Tuning a minibinder against an archaeal KH domain protein

The target is a K Homology domain-containing protein from unclassified Candidatus Micrarchaeota, possibly a single domain of it: MRLVALPKKTLNLLAKNNREELREVERAAGVKIKLSEEDAEIEAGADNPGSEWEAEQVLLALEAGFPAKQALKLLKEDYFMEKIDLGQAFRGNESQVTRYKARVIGSEGRAKKKIEEITGAFVAVGDESVAVIGKFEELKDAKEAVIRLLEGAPHANVFHFLERKKKREESA

The starting design is a 73-residue helical minibinder: SKTPQERVSEALDEVEALIAFIEKEFPGLYEHALPVIEGGERVSRGETDSEAIAAQFLAFAQFLQKRYLPFLQ

Predicted complex (target, then binder):
């Protein structure tokens, strides 16, 4: 049994629509989940105790802003998630957080979409985080792209880097 | 039948190797799991016989092994 602390906003989201998304996580992961005011309590079947950690990853992906279809990919053993916490990095400076988030999203969401198209990873921009989901190399590539954008690298240079790296991987 | 301490001890070296690999590639990814790892270490050293602590560690061990073990081999 595992307790996962979640923001009230996320707990409210999970309770919506007669817990439809939560029940999908329960079914797909083979766990039972009880919501409280501050936590999700996850209990896996005796044969697969590690499923409580897999379900936790899915809930954290929903918190990060991924749609359920993308979050549920984390139940596949070759999918991984990483989250970059902008609130901690830019503590007390909301204008910097907003500016850095805007760089990752890009005009009309084009930067986020471009990273996703080149790498195959999924990107979610939350209130105080940027998260990526993908297979191991997709995750590393998307994370590097996100970090370069957060550090101020020009968008074109980041996409060029990704495209060259992808081309080399295809030739290897 | 193996005791919880024996099962935790058998998995501990591999979990530590997996965490070292993960921390190199994705620093901080499982920082929130440190108490679970520390609990497993205490069980392995015989400092506690809590079945709940051993079970939490073994659940995390299974999760890591399923996903990351291929990268050590």
């Amino acid at each position: 049994m595992r307790l996962v602390a979640l923001p009230k906003k996320t707990l409210n989201l999970l309770a919506k629509n007669n817990r439809e998304e939560l029940r999908e996580v329960e079914r797909a992961a083979g766990v039972k989940i009880k919501l409280s005011e501050e936590d999700a309590e996850i209990e896996a079947g005796a044969d697969n105790p590690g499923s409580e950690w897999e379900a936790e990853q899915v809930l954290l992906a929903l918190e990060a802003g991924f749609p359920a279809k993308q979050a549920l990919k984390l139940l596949k053993e070759d999918y991984f998630m990483e989250k970059i916490d902008l609130g901690q990095a830019f503590r007390g400076n909301e204008s910097q957080v907003t500016r850095y988030k805007a760089r990752v999203i890009g005009s009309e969401g084009r930067a986020k979409k471009k990273i996703e198209e080149i790498t195959g990873a999924f990107v979610a921009v939350g209130d105080e985080s940027v998260a990526v989901i993908g297979k191991f190399e997709e995750l590393k590539d998307a994370k590097e792209a996100v970090i370069r954008l957060l550090e101020g690298a020009p968008h074109a240079n980041v996409f060029h880097f990704l495209e060259r790296k992808k081309k080399r991987e295809e030739s290897a | 039948s193996k005791t919880p301490q024996e099962r935790v001890s058998e998995a501990l070296d591999e979990v530590e190797a997996l965490i070292a690999f993960i921390e190199k590639e994705f620093p901080g990814l499982y920082e929130h799991a440190l108490p679970v790892i520390e609990g497993g270490e205490r069980v392995s050293r015989g400092e506690t016989d809590s079945e709940a602590i051993a079970a939490q560690f073994l659940a995390f061990a299974q999760f890591l092994q399923k996903r990351y073990l291929p990268f050590l081999q």

The site has two aromatic patches. On one, the target's Trp53 meets the binder's Ala33, Val36, Phe60 and Phe63. On the other, the target's Phe80 and Phe136 gather the binder's Phe21, Phe26, Tyr68 and Phe71. Charged pairs flank them: binder Glu25 with target Lys140, and binder Lys66 and Arg67 with target Glu54.

All structures here are computed, and every outcome comes from a prediction of interface quality, not a measurement. Each variant is made from the best design so far, called the template, and compared with it.

The first variant, V36H in the binder's second helix, ranks better than the starting design and becomes the template. Valine rests against the target's Trp53; histidine keeps that contact and adds a hydrogen bond to target Arg2. The backbone of binder Gly28 and Leu29 also bonds to target Glu82, and binder Phe26 reaches target Phe80, so the benefit may extend beyond the edited position.

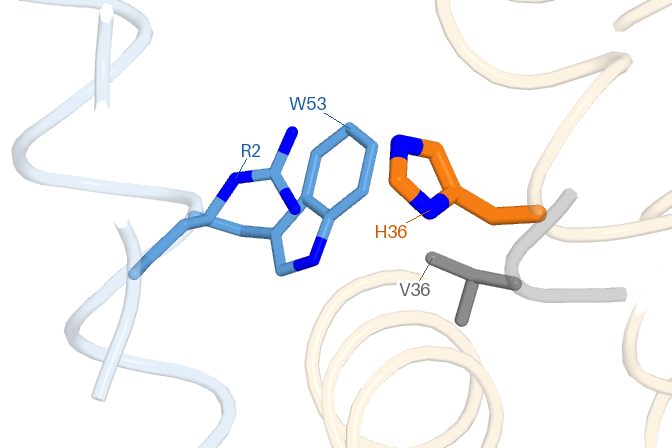
V36H beside the target's Arg2 and Trp53, with the old side chain in gray, the new one in orange and target residues in blue. Only one of the repeated predictions is pictured each time, with dashes for its possible hydrogen bonds; the text counts only contacts that most of the models share.

Q56E with R67H, both in the third helix, scores below the template. Binder position 56 only grazes the target's Trp53 either way. Binder Arg67, however, hydrogen-bonds to the target backbone at Leu74, Lys76 and Tyr79. Histidine keeps only the Lys76 bond of these, while adding one to target Glu54. Its shorter reach may matter, though the two edits are not separated here.

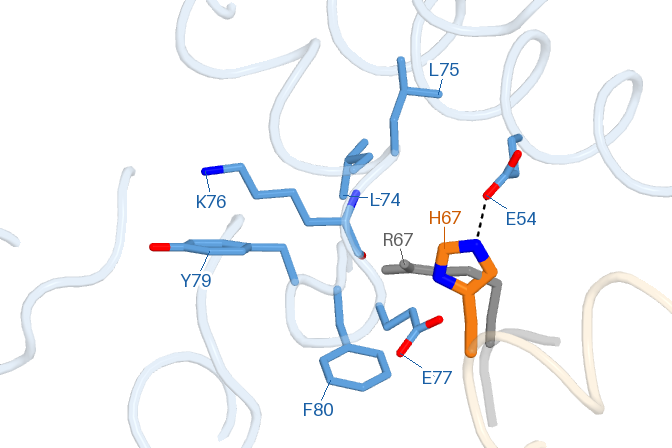
R67H with the target's Glu54, Leu74, Lys76, Glu77 and Tyr79.

Y68W, also in the third helix, ranks far worse. The tyrosine lies against the target's Phe80, and with tryptophan the binder can no longer be placed reliably. The larger double ring may not fit there.

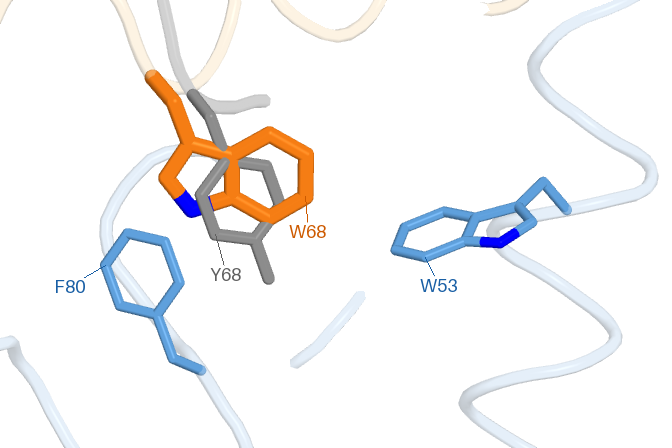
Y68W with the target's Trp53 and Phe80.

The pair S50D and P70R scores above the template, and both edits are carried forward. Binder position 50 sits in a loop and makes no lasting target contact before or after. In the third helix, Pro70 makes none either, but arginine forms a salt bridge with the target's Glu77 and a hydrogen bond to its backbone. That new attachment is the likelier source of the gain, although neither edit is tested alone.

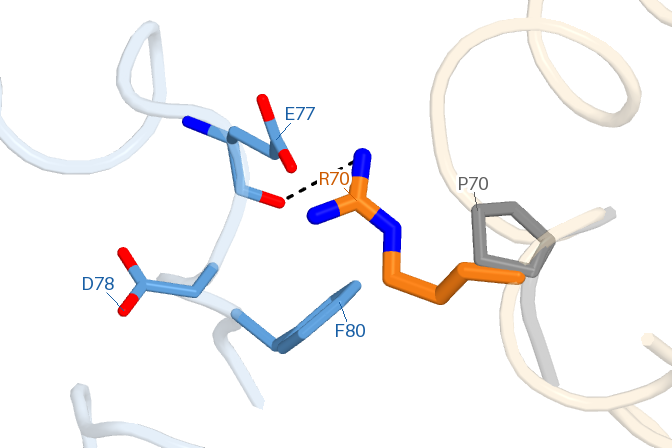
P70R with the target's Glu77, Asp78 and Phe80.

Combining A59T and F71M in the third helix gives a variant that ranks far worse. Threonine still touches the target's Pro49, and methionine still touches its Phe80 and Phe136. Elsewhere, binder Gln62 lets go of target Asp47 and Asn48, and binder Leu29 loses its bond to target Glu82. A flexible chain may be a poor substitute for a ring among aromatics, or the branched threonine may nudge the helix.

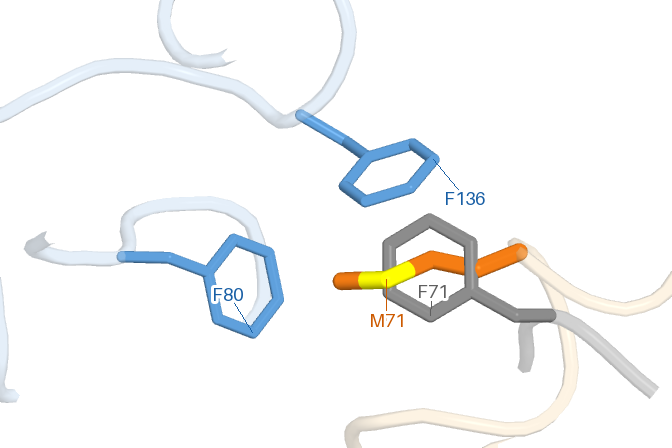
F71M with the target's Phe80 and Phe136.

F63Y on its own scores far below the template. In the third helix, Phe63 lies across the target's Gly50, Trp53, Glu54 and Gln57, whereas tyrosine holds only Trp53 and Glu54. Farther off, binder Glu25 loses target Phe136, and binder Phe26 and Leu29 lose target Glu82. In this template, accommodating one extra hydroxyl seems to disturb how the binder sits.

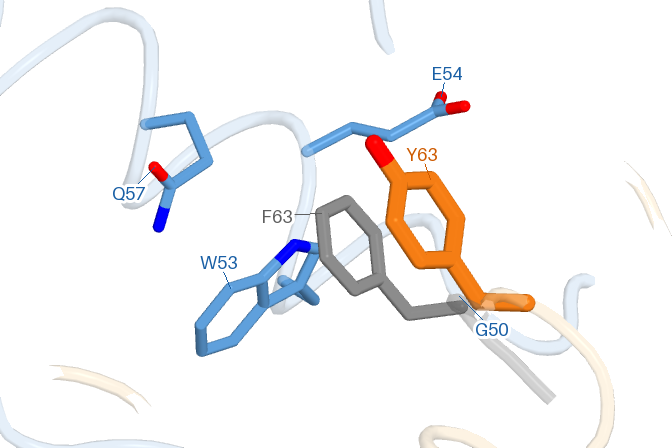
F63Y with the target's Gly50, Trp53, Glu54 and Gln57.

I22V together with F63Y also ranks far worse, and the prediction settles on no dependable arrangement. Ile22, in the binder's first helix, has no consistent contact with the target. Shortening it could alter the binder's own packing, but F63Y already does badly without it.

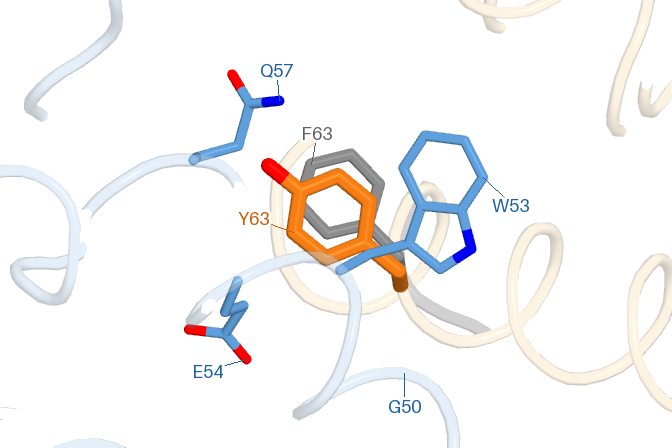
F63Y, with the variant laid onto the template's pose, near the target's Gly50, Trp53, Glu54 and Gln57.

F63Y with R67H scores about level with the template, which stays in place. Binder Tyr63 again touches only the target's Trp53 and Glu54, while His67 trades arginine's backbone bonds for a hydrogen bond to target Glu54 and contact with target Leu75. R67H thus offsets the cost of F63Y, despite belonging to an earlier losing pair. The contacts do not show why, but the two edits appear to depend on each other.

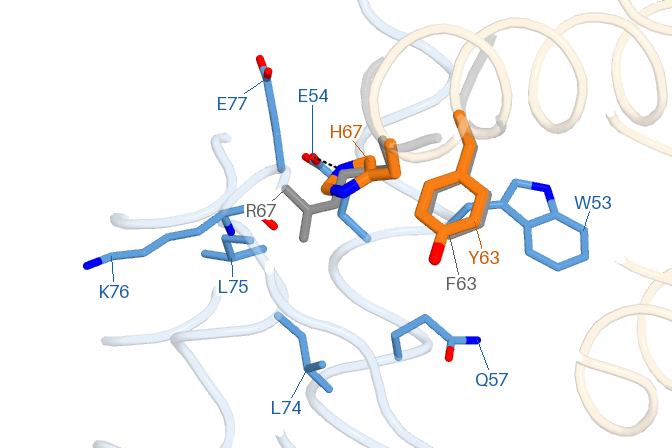
R67H and F63Y with the target's Trp53, Glu54, Gln57 and Leu74 through Glu77.

F26H plus F63M ranks far worse, leaving the binder's position uncertain. Phe26, in the loop after the first helix, normally nestles among the target's Phe80, Glu82, Phe136 and Leu139. Histidine is smaller and more polar than this largely greasy patch probably prefers, and methionine at binder position 63 removes a ring beside target Trp53. Either could be responsible.

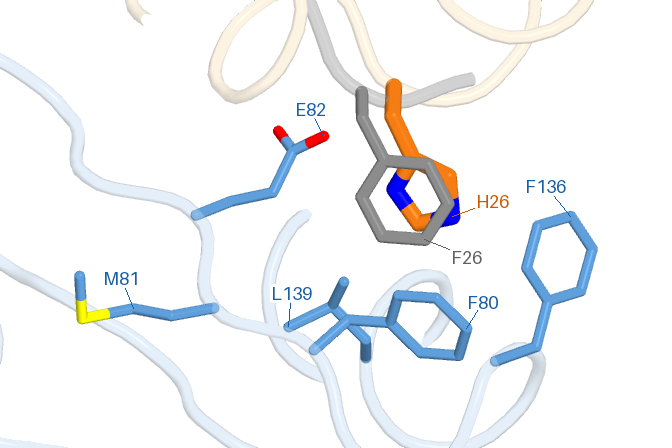
F26H with the target's Phe80, Glu82, Phe136 and Leu139.

With E25D and A33K, the design scores far below the template and has no trustworthy docked structure. Glu25, in the first helix, touches the target's Phe136 and pairs with its Lys140; aspartate keeps the charge but may fall short. Ala33, in the second helix, sits against target Trp53, where a long, charged lysine could be hard to accommodate.

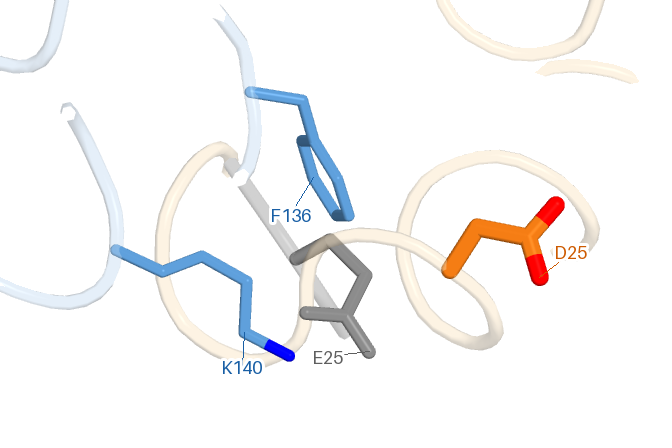
E25D, with the variant laid onto the template's pose, near the target's Phe136 and Lys140.

The variant carrying F26L and R70Y ranks far worse. Leucine keeps the target's Phe80 and Glu82 but misses Phe136 and Leu139, suggesting that hydrophobicity alone does not fill this patch. Tyrosine, lacking arginine's charge, gives up the hold on target Glu77. Binder Lys66 also loses its salt bridge to target Glu54, so there are several plausible causes.

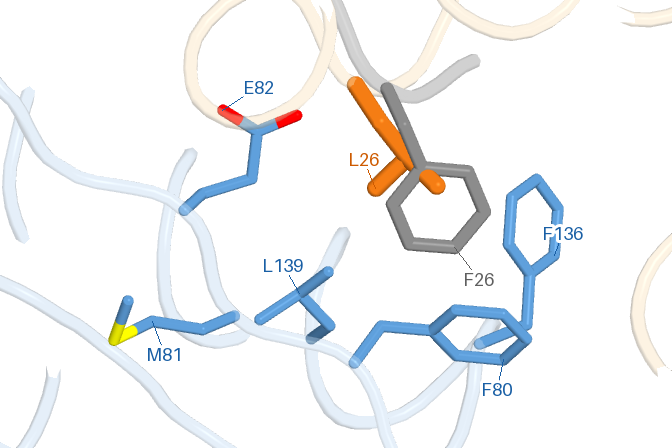
F26L with the target's Phe80, Glu82, Phe136 and Leu139.

E25K with K66R scores far below the template. Lysine puts a positive charge where glutamate paired with the target's Lys140, and the position disengages. Arginine at binder position 66 pairs with target Glu77 instead of Glu54. The whole binder shifts, with its Phe21 leaving target Phe136 and its Phe26 leaving target Phe80 and Glu82. Both charge repulsion and the change of partner may contribute.

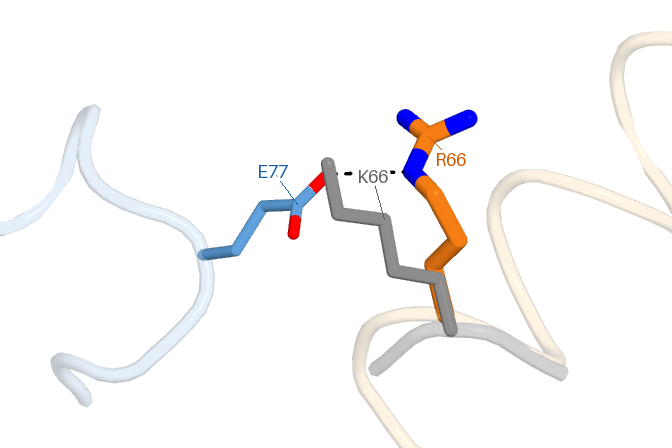
K66R near the target's Glu77, with the old binder laid onto the new pose.

The neighbouring edits E25R and F26H rank far worse, and no reliable complex emerges. Together they reverse the charge facing the target's Lys140 and put a polar ring where phenylalanine met target Phe136 and Leu139. This fits the earlier losses involving these positions, without isolating either.

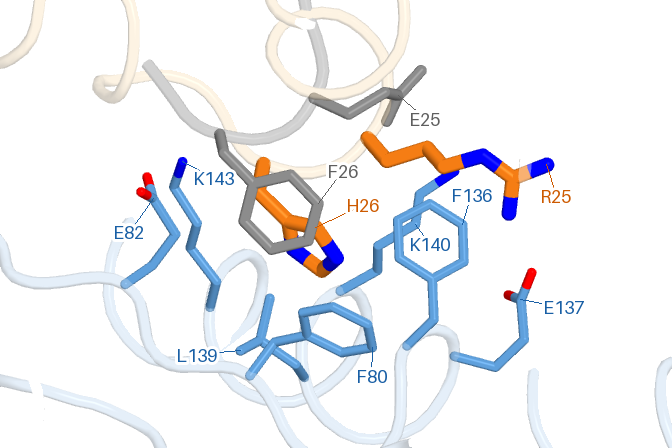
F26H and E25R, with the variant laid onto the template's pose, near the target's Phe80, Glu82, Phe136, Leu139 and Lys140.

Q56E alone ranks about the same as the template and is not kept. Glutamine brushes the target's Met1, Arg2 and Trp53, and glutamate brushes only Trp53, so little is at stake. This points to R67H as the cause of the earlier drop with Q56E, although the template has changed since then.

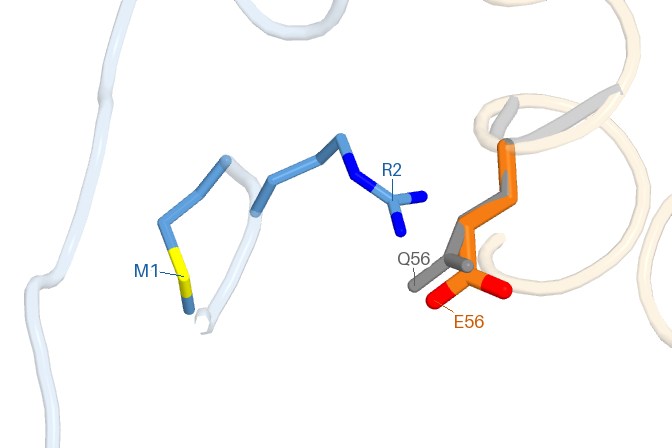
Q56E with the target's Met1 and Arg2.

H36V with F63Y scores above the template and replaces it. Restoring valine gives up the hydrogen bond to the target's Arg2 but keeps contact with Trp53. Binder Tyr63 now touches target Gly50 as well as Trp53 and Glu54, and the contacts with target Glu82 and Phe136 that F63Y alone disrupted survive. Binder Arg67 gains a salt bridge to target Glu54, but it does so in several losing variants too. Since F63Y alone ranks far worse, position 36 clearly changes the result. Both binder residues touch target Trp53, and the smaller valine may leave tyrosine room to settle.

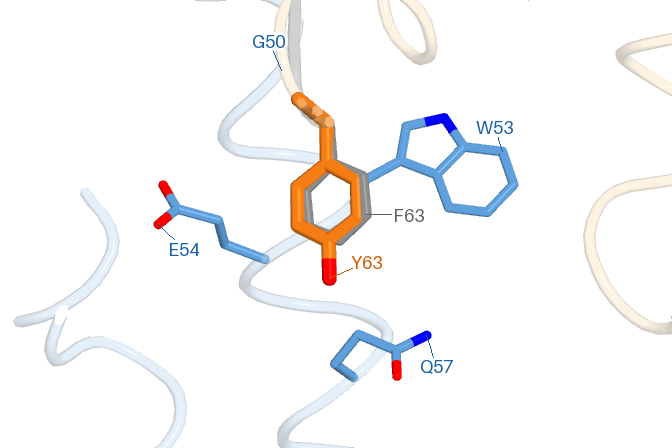
F63Y with the target's Gly50, Trp53, Glu54 and Gln57.

H32R and F60R together rank far worse, with no convincing placement of the binder. His32, in the second helix, hydrogen-bonds to the target's Arg2 and Glu56 and leans on its Trp53 and Leu60. Phe60, in the third helix, also meets target Trp53. Swapping both rings for arginines probably spoils that packing and crowds positive charge near target Arg2.

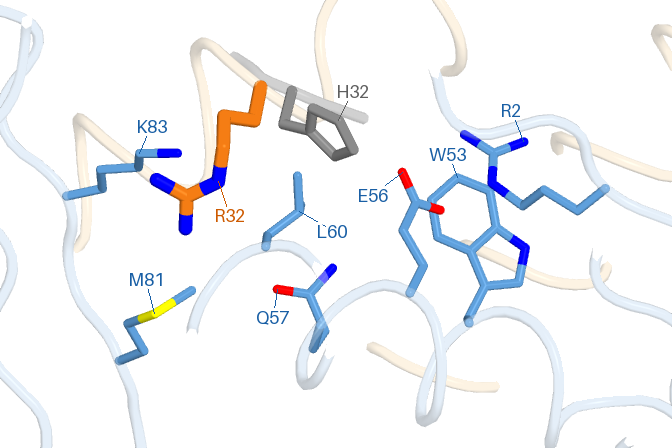
H32R with the target's Arg2, Trp53, Glu56 and Leu60.

Q62F with R70N, both in the third helix, scores far below the template. Gln62 hydrogen-bonds to the target backbone at Asp47 and Gly50, which a phenylalanine side chain cannot do; it retains only contact with target Pro49. The short, neutral asparagine loses target Glu77. Binder Gly28 and Leu29 also release target Glu82, and binder Phe26 leaves target Phe80. The lost polar anchors plausibly explain the drop, though their shares are unknown.

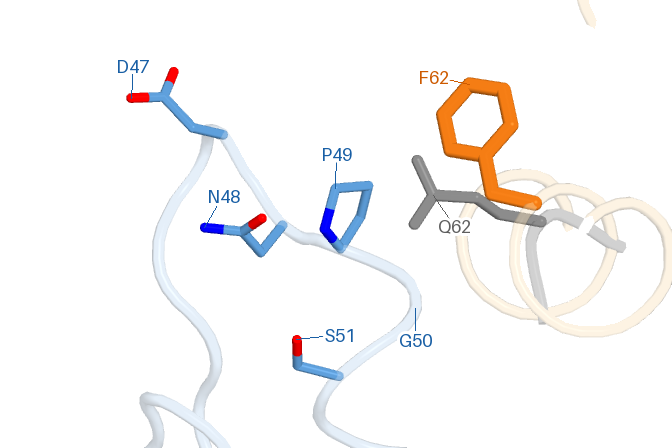
Q62F with the target's Asp47, Asn48, Pro49, Gly50 and Ser51.

The best design overall is the one produced by H36V with F63Y. It ranks far better than the start and has a confidently predicted interface. With position 36 back to valine, its net edits are S50D, F63Y and P70R: SKTPQERVSEALDEVEALIAFIEKEFPGLYEHALPVIEGGERVSRGETDDEAIAAQFLAFAQYLQKRYLRFLQ

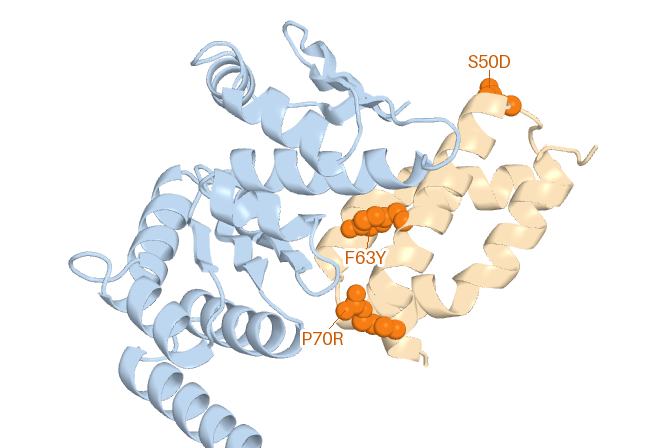
The final complex, with the target in pale blue, the binder in pale orange and the side chains that differ from the start as orange spheres.

The predictions favor a binder that covers both aromatic patches with closely fitting side chains. Around the target's Trp53, that means small binder residues at 33 and 36 and rings at 32, 60 and 63. Tyr63 does best alongside Val36, and does poorly with His36 while Arg67 remains. Around the target's Phe80 and Phe136, the favored binder residues are phenylalanines at 21, 26 and 71 and tyrosine, not tryptophan, at 68.

At the edges, the predictions favor long polar side chains matched to their partners: binder Glu25 for target Lys140, binder Lys66 and Arg67 for target Glu54, and binder Arg70 for target Glu77, with binder Gln62 and Arg67 also bonding to the target's backbone. They disfavor variants that put positive charge at binder position 25, bring long charged residues against target Trp53, shrink the rings facing target Phe136, or remove the polar anchors at binder positions 62 and 70. Most of those warnings come from paired edits, and position 63 shows how much a side chain's predicted value can depend on its neighbours.